Side-chain replacements in an antibody against a DUF721 domain-containing protein

The target is a DUF721 domain-containing protein from Bacteroidales: MRRQNTESIGAVITQFLREQGLEKPFLEHKVVEAWPRLLGTTVAHYTGKMEVRNGVLYVQIRSAALRSELFLCRFKLVEKLNAEVGAEVLTDIRLL

The starting antibody Fv, numbered sequentially along each of its VH and VL chains: VH: QVQLLQSGAELVRPGSSVKISCKASGYTFTDHNMHWVKQRPGQGLEWIGQINPKDGYIHYNGNFRDKATLTADKSSSTAYMHLSSLTSEDSAVYFCAREGEDHDDLDYWGQGTLVTVSA VL: DIQMTQSPASLSVSVGETVTITCRASENILVGVIWYQQKQGKSPQLLVYATSNLADGVPSRFSGSGSGTQYSLKINSLQSEDFGSYYCQHYAFAQATFGAGTKLEIK

Structure prediction before any mutation:
């Protein structure tokens, strides 16, 4: 858990982005950045194009075996990605 | 040649703190996450957490979130672990270990730092 | 969190025998398991990565296998330098988890 002054700075940045209509694209970008951090280099090497649309992360996975395993834990993955970003950005993940 | 060189053994009193260093050489420090692992005498390996030296991003084992603080100094290629509020349960050997390039393994390990917490 | 159940906890065997150490995950593992060898008084060393790939310098008498929740490390024709402890590990969601270890003693 971050300290209060870090939390305070984050709230100011978020409020500024909201006022500029940029909060959603910023948070969506943070989700894309969080993917390799959470899943590691092996998964990142099989990960292709990623895009967030309407609360859904679309991600290309070049291994059928890995795609099947990720599908089985996709709700846990949504939870982990949102927690990593600190916001409820995603409701679902579609593996392509 | 990749090498991880840890600071020397520590003998400390309960309630104090200790900072262990892990100096990396033989590779680009910012290209690999650094992990920390605890091993109590006669026991197995316990993962503490990891840090990405490029951006300072950290993930902890929940059991260590209030015990360990990980940092990295890019200019000296050195990772650090600070352990606070030491008790006898913290007496252990602590290892740093480098995350491998492509496989999420721990491919190079430091020699270990013995921490002994004694009244 | 995924639990890694490693068995046996200890094993006493003779030089020349074949041993199998198992590691069972509580859930399917995304990218396979990693095995480490730790000789007495030394740091752990990478032995097998991605379930079945031997790290550089590891003798061919070692082999890893498995899928899903069941993984194994096999040592053929055991030698005296193979005694020590063996740990499996998995990695998921930026967390690493080790099995409890298997202590291999040469009879």
């Amino acid at each position: 858990m971050r300290r209060q002054n870090t939390e305070s700075i984050g709230a100011v940045i978020t409020q500024f982005l909201r006022e500029q209509g940029l909060e959603k694209p910023f948070l969506e970008h943070k989700v894309v950045e969080a993917w390799p951090r959470l899943l590691g280099t092996t998964v990142a090497h099989y990960t292709g194009k990623m895009e967030v649309r309407n609360g859904v992360l679309y991600v290309q996975i070049r291994s059928a075996a890995l795609r099947s395993e990720l599908f089985l834990c996709r709700f846990k993955l949504v939870e982990k990605l949102n927690a990593e970003v600190g916001a409820e950005v995603l409701t679902d993940i579609r593996l392509l | 040649q990749v090498q991880l060189l840890q600071s020397g053994a520590e003998l400390v009193r309960p309630g104090s703190s200790v900072k262990i260093s892990c100096k990396a050489s033989g590779y680009t420090f910012t290209d690999h996450n650094m992990h920390w692992v605890k091993q109590r005498p006669g026991q197995g390996l316990e993962w503490i957490g990891q840090i990405n030296p490029k951006d300072g991003y950290i993930h902890y084992n929940g059991n260590f979130r209030d015990k360990a603080t990980l940092t990295a100094d890019k200019s000296s290629s050195t990772a650090y672990m600070h352990l606070s509020s030491l008790t006898s349960e913290d007496s252990a050997v602590y290892f740093c270990a480098r995350e491998g390039e492509d496989h999420d393994d721990l491919d190079y390990w430091g020699q270990g730092t013995l921490v002994t917490v004694s009244a | 969190d995924i639990q890694m159940t490693q068995s046996p906890a200890s094993l006493s065997v003779s030089v020349g025998e074949t041993v199998t150490i198992t590691c069972r995950a509580s859930e399917n593992i995304l990218v396979g398991v990693i095995w480490y060898q730790q000789k007495q008084g030394k740091s752990p060393q990478l032995l097998v990565y991605a379930t079945s790939n031997l790290a550089d310098g590891v003798p061919s008498r070692f082999s890893g296998s498995g899928s899903g929740t069941q993984y194994s490390l096999k040592i053929n024709s055991l030698q005296s330098e193979d005694f020590g402890s063996y740990y499996c590990q998995h990695y998921a969601f930026a967390q690493a988890t080790f099995g409890a270890g298997t202590k291999l003693e040469i009879k």

All structures and binding outcomes here are computed predictions, not measurements.

1. Problem: VL F93, in CDR-L3, packs against the target's L39, K76, L77 and K80 and makes a backbone hydrogen bond with its L38. Consider F93G. Does it raise, lower, or preserve binding? Solution: It lowers predicted binding sharply. The variant has no reliable pose, so its contacts are unknown. Glycine removes the ring and loosens the backbone, which probably costs the loop an anchor. The starting design stays.

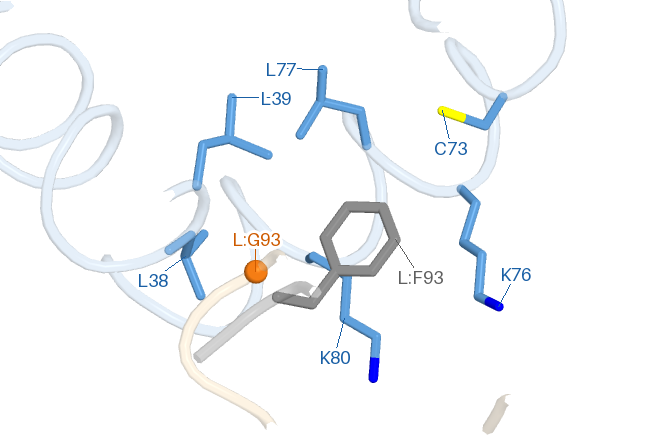
VL F93G laid onto the starting pose near target L38, L39, K76, L77 and K80, with the old side chain gray, the new residue orange and target residues blue. Dashes in these pictures mark polar contacts in a single prediction; the text counts only contacts that most of the models share.

2. Problem: Is it true that F93W, at that same VL site among the target's leucines and lysines, would leave binding unaffected? Solution: No, predicted binding rises. Tryptophan keeps the old contacts and also reaches target C73, while VL Y91 gains a hydrogen bond to the backbone of target R37. The larger ring probably covers more of the nonpolar surface formed by the leucines and lysine stems. This variant becomes the best design so far.

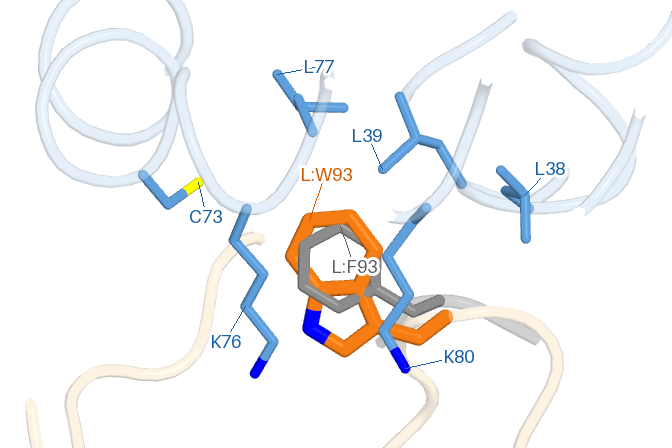
VL F93W with target L38, L39, C73, K76, L77 and K80.

3. Problem: In the best design so far, VH Y57 of CDR-H2 lies against target R37. Suppose Y57W were introduced. What would happen to binding? Solution: It is predicted to improve. VH W57 still packs on R37 and hydrogen-bonds to target E84, although VL W93 loses touch with target C73. An indole plausibly suits this spot because it offers a broad face to the arginine and an NH to the glutamate. The replacement is carried forward.

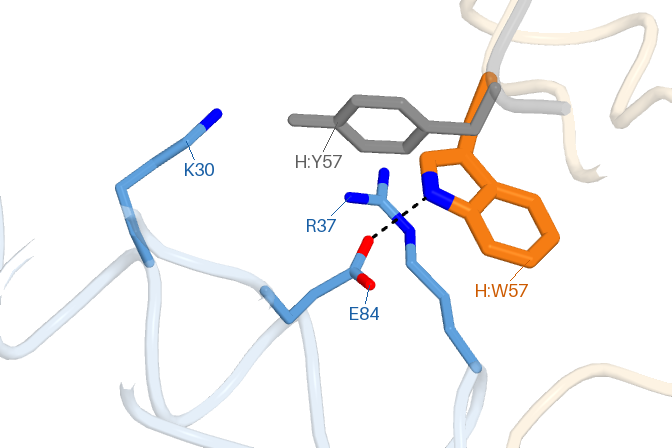
VH Y57W with target K30, R37 and E84.

4. Problem: Nearby, VH D55 forms a salt bridge with target R37. Is D55Y likely to be harmful to binding? Solution: Yes, the predicted loss is large. Tyrosine finds no stable contact with the target. VH H59 picks up target R37 and E84, but VH W57 loses its hydrogen bond to E84, and both CDR3 loops give up some contact. The arginine seems to need a negative partner here, so VH D55 stays.

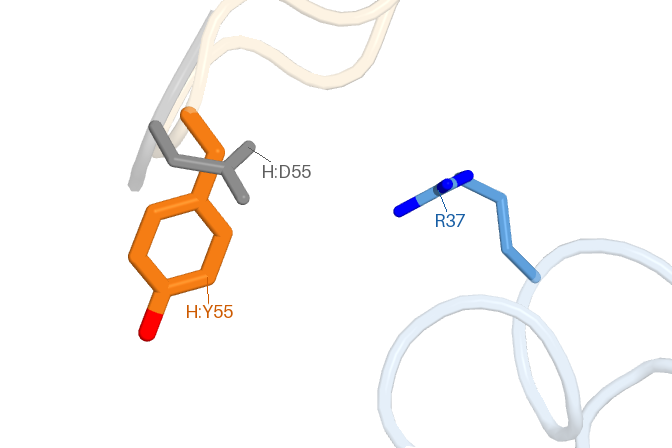
VH D55Y with target R37.

5. Problem: VH H103, in CDR-H3, hydrogen-bonds to target T41 through its own backbone. Consider H103K. Does it raise, lower, or preserve binding? Solution: It roughly preserves predicted binding. Lysine makes the same bond, which may explain why the side chain matters little. At target T42, VH D104 gains packing while VH D102 loses its backbone-to-backbone bond. The replacement is not kept.

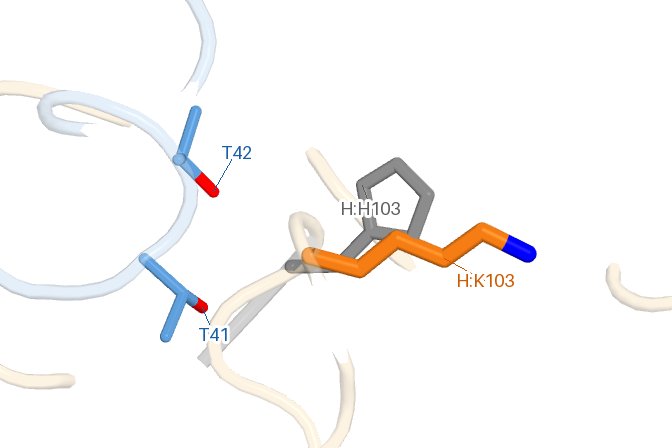
VH H103K with target T41 and T42.

6. Problem: VL A92, in CDR-L3, only grazes target L38. Is it true that A92L would leave binding unaffected? Solution: No, binding is expected to rise. The new leucine packs against target L39, and VL N28 gains a hydrogen bond to target E69. A longer nonpolar side chain probably reaches a hydrophobic surface that alanine falls short of. This is now the best design so far.

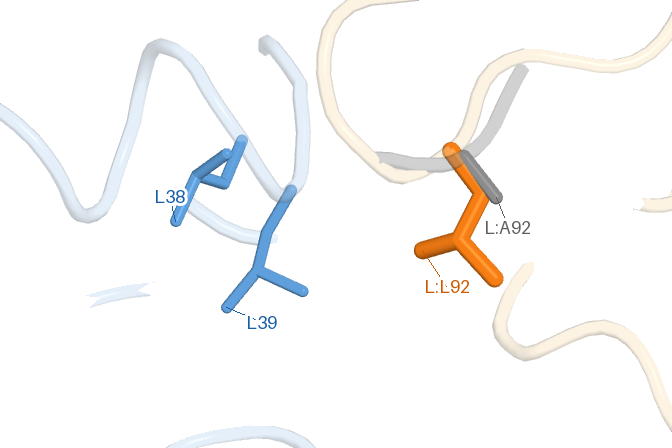
VL A92L with target L38 and L39.

7. Problem: VL V31, in CDR-L1, rests against target T42. Suppose V31N were introduced. What would happen to binding? Solution: Little change is predicted. Asparagine keeps that packing and adds hydrogen bonds to the backbone of target L39 and V43. However, VH D102 and D104 lose hydrogen bonds to target T42, so the gains and losses may cancel. VL V31 stays.

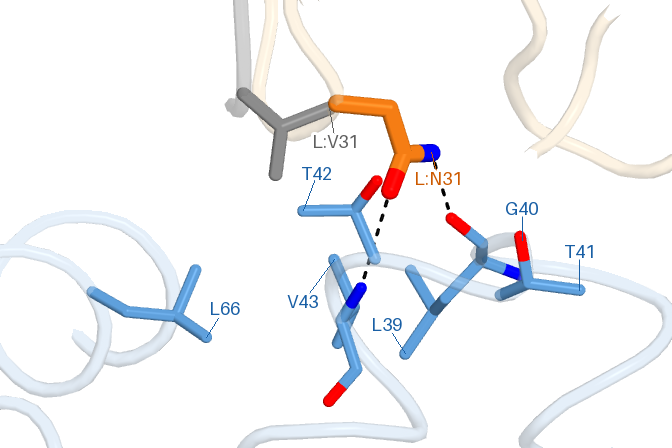
VL V31N with target L39, G40, T41, T42, V43 and L66.

8. Problem: VL L92 now packs against target L39. Is L92K likely to be harmful to binding? Solution: Yes, predicted binding weakens. Lysine gives up that packing and only brushes target L38. Its charged tip is probably a poor match for the target's leucines, so length alone does not appear to be enough. VL L92 is retained.

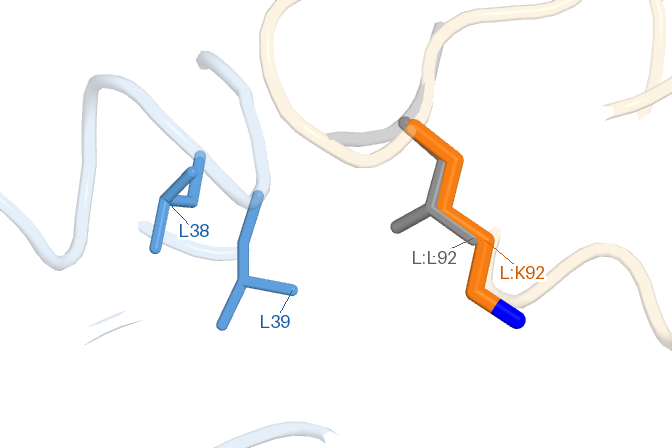
VL L92K with target L38 and L39.

9. Problem: VL W93 sits against target L39, K76, L77 and K80, with its backbone bonded to target L38. Consider the reversion W93F. Does it raise, lower, or preserve binding? Solution: It lowers predicted binding greatly. Phenylalanine keeps the other contacts but no longer packs on L39, and VL N28 loses its bond to target E69. Together with the glycine variant, this suggests that the site rewards a large ring. Tryptophan stays.

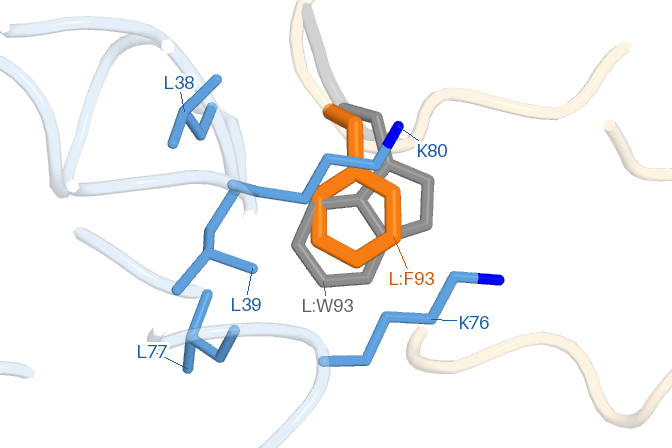
VL W93F with target L38, L39, K76, L77 and K80.

10. Problem: VH G100, in CDR-H3, makes only marginal contact with target T41. Is it true that G100Y would leave binding unaffected? Solution: No, predicted binding drops. Tyrosine engages T41 no better. VH W57 gains packing on target E84, but the backbones of VH D102 and D104 lose hydrogen bonds to target T42 and T41, respectively. The added bulk may disturb the loop's shape, and glycine is kept.

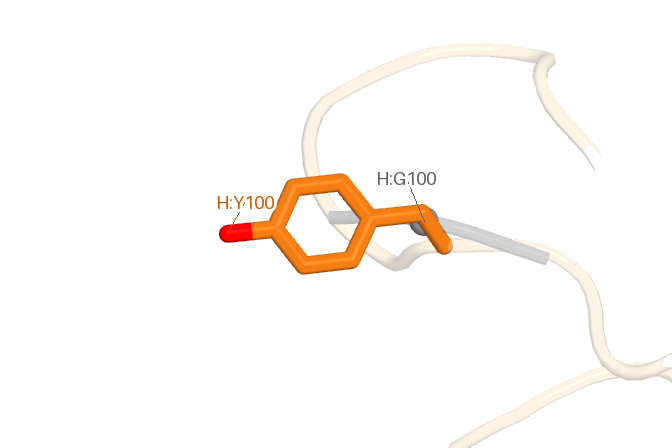
VH G100Y, with no target residue close enough to be drawn.

11. Problem: Also in CDR-H3, VH E99 packs against target T41, and the backbone of VH D102 hydrogen-bonds to target T42. Suppose E99F and D102Y were introduced together. What would happen to binding? Solution: It is predicted to improve. VH F99 still packs on T41. VH Y102 keeps a bond from its backbone to T42, loses the backbone-to-backbone one, and packs on target H45. VL N28 loses its bond to target E69. Trading acids for rings may make this surface easier to bury, but neither replacement can be credited alone. Both enter the best design so far.

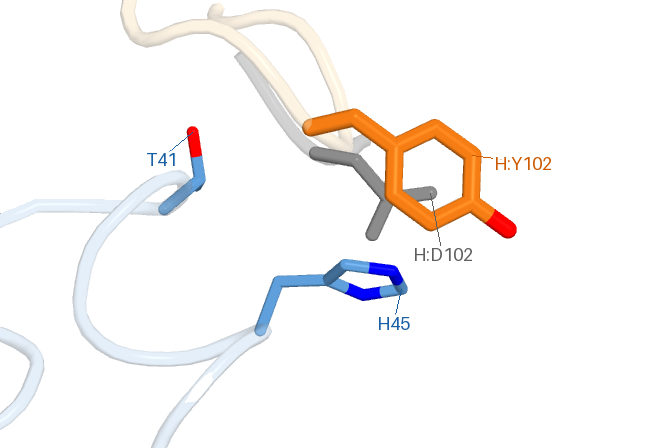
VH D102Y, introduced together with VH E99F, with target T41 and H45.

12. Problem: In this design, VL L92 touches target L38 and L39 only lightly. Is L92Y likely to be harmful to binding? Solution: Yes, the prediction is for weaker binding. Tyrosine just skims L38, and so small a change in contacts does not explain the result well. Since alanine and lysine also trail leucine, a medium-sized aliphatic side chain may simply fit best. Leucine remains.

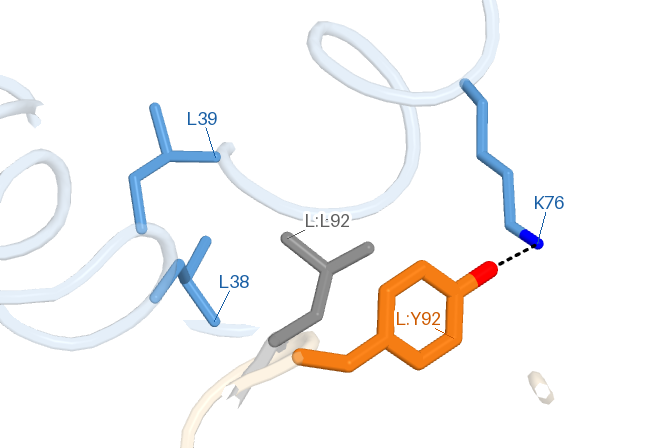
VL L92Y with target L38, L39 and K76.

13. Problem: VL L30, in CDR-L1, packs against target E69 and L70. Consider L30Y. Does it raise, lower, or preserve binding? Solution: Predicted binding is about the same. Tyrosine holds on to E69 and exchanges L70 for target C73, apparently swapping one patch of packing for a comparable one. The replacement is not carried forward.

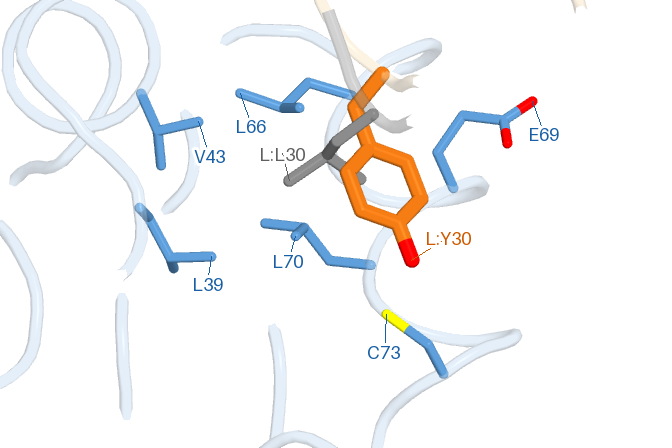
VL L30Y with target L39, V43, L66, E69, L70 and C73.

14. Problem: VH F99 lies on target T41, and VL L30 on target E69 and L70. Is it true that VH F99V together with VL L30T would leave binding unaffected? Solution: No, binding is expected to drop. The valine has no lasting target contact, and the threonine only grazes target L66, E69 and L70. Both side chains may be too short, although the loss cannot be assigned to either one. Neither is kept.

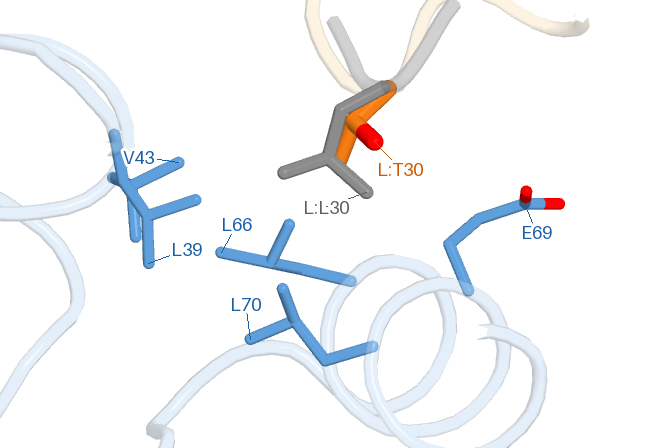
VL L30T, introduced together with VH F99V, with target L39, V43, L66, E69 and L70.

15. Problem: VH G100 still lies at the very edge of contact with target T41. Suppose G100R were introduced. What would happen to binding? Solution: It is predicted to weaken. Arginine makes no steady contact, and the loop's hold on T41 shifts: VH F99 loses its packing and VH H103 and D104 lose backbone hydrogen bonds, while VH Y102 gains a bond and D104 gains packing. VL L92 also settles onto target L39. As with tyrosine, a large side chain here seems to unsettle its neighbors. Glycine stays.

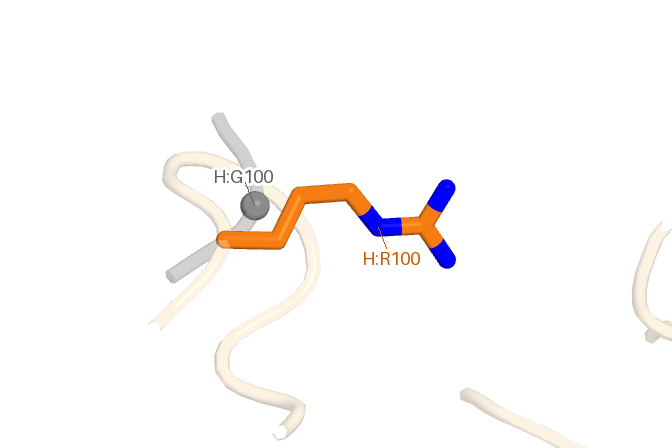
VH G100R, with no target residue near enough to be shown.

The best design overall comes from variant 11 and carries VH Y57W, E99F and D102Y with VL A92L and F93W. It is predicted to bind far better than the starting design, with a confidently modelled interface.

Its sequence is: VH: QVQLLQSGAELVRPGSSVKISCKASGYTFTDHNMHWVKQRPGQGLEWIGQINPKDGWIHYNGNFRDKATLTADKSSSTAYMHLSSLTSEDSAVYFCARFGEYHDDLDYWGQGTLVTVSA VL: DIQMTQSPASLSVSVGETVTITCRASENILVGVIWYQQKQGKSPQLLVYATSNLADGVPSRFSGSGSGTQYSLKINSLQSEDFGSYYCQHYLWAQATFGAGTKLEIK

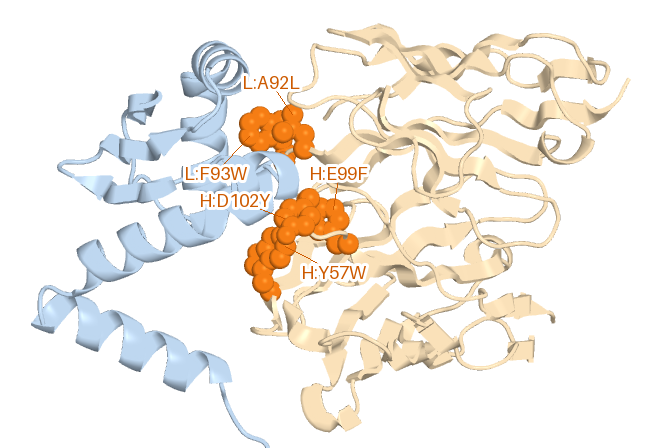
The whole final complex, with the target pale blue, the binder pale orange and the side chains that differ from the start as orange spheres.

So what does this mostly helical site want from a binder? The predictions favor a large aromatic ring at VL 93, with tryptophan the best of those tried, against target L39, K76, L77 and K80. Beside it they favor leucine at VL 92, while the backbones of VL W93 and A94 hydrogen-bond to target L38. Around target R37 and E84, they favor an acid at VH 55 for the salt bridge and tryptophan at VH 57 for packing and hydrogen bonding.

Along target G40, T41, T42 and H45, the predictions favor VH F99 and Y102 as a pair, with glycine at VH 100. VH D104 supplies hydrogen bonds to the target's threonines, and VL E27 forms a salt bridge with target K76, though neither was varied. There is modelled room for choice in leucine or tyrosine at VL 30, valine or asparagine at VL 31, and histidine or lysine at VH 103.

The predictions argue against a smaller residue at VL 93, lysine or tyrosine at VL 92, trading the acid at VH 55 for tyrosine, bulk at VH 100, and shortening VH 99 and VL 30 together.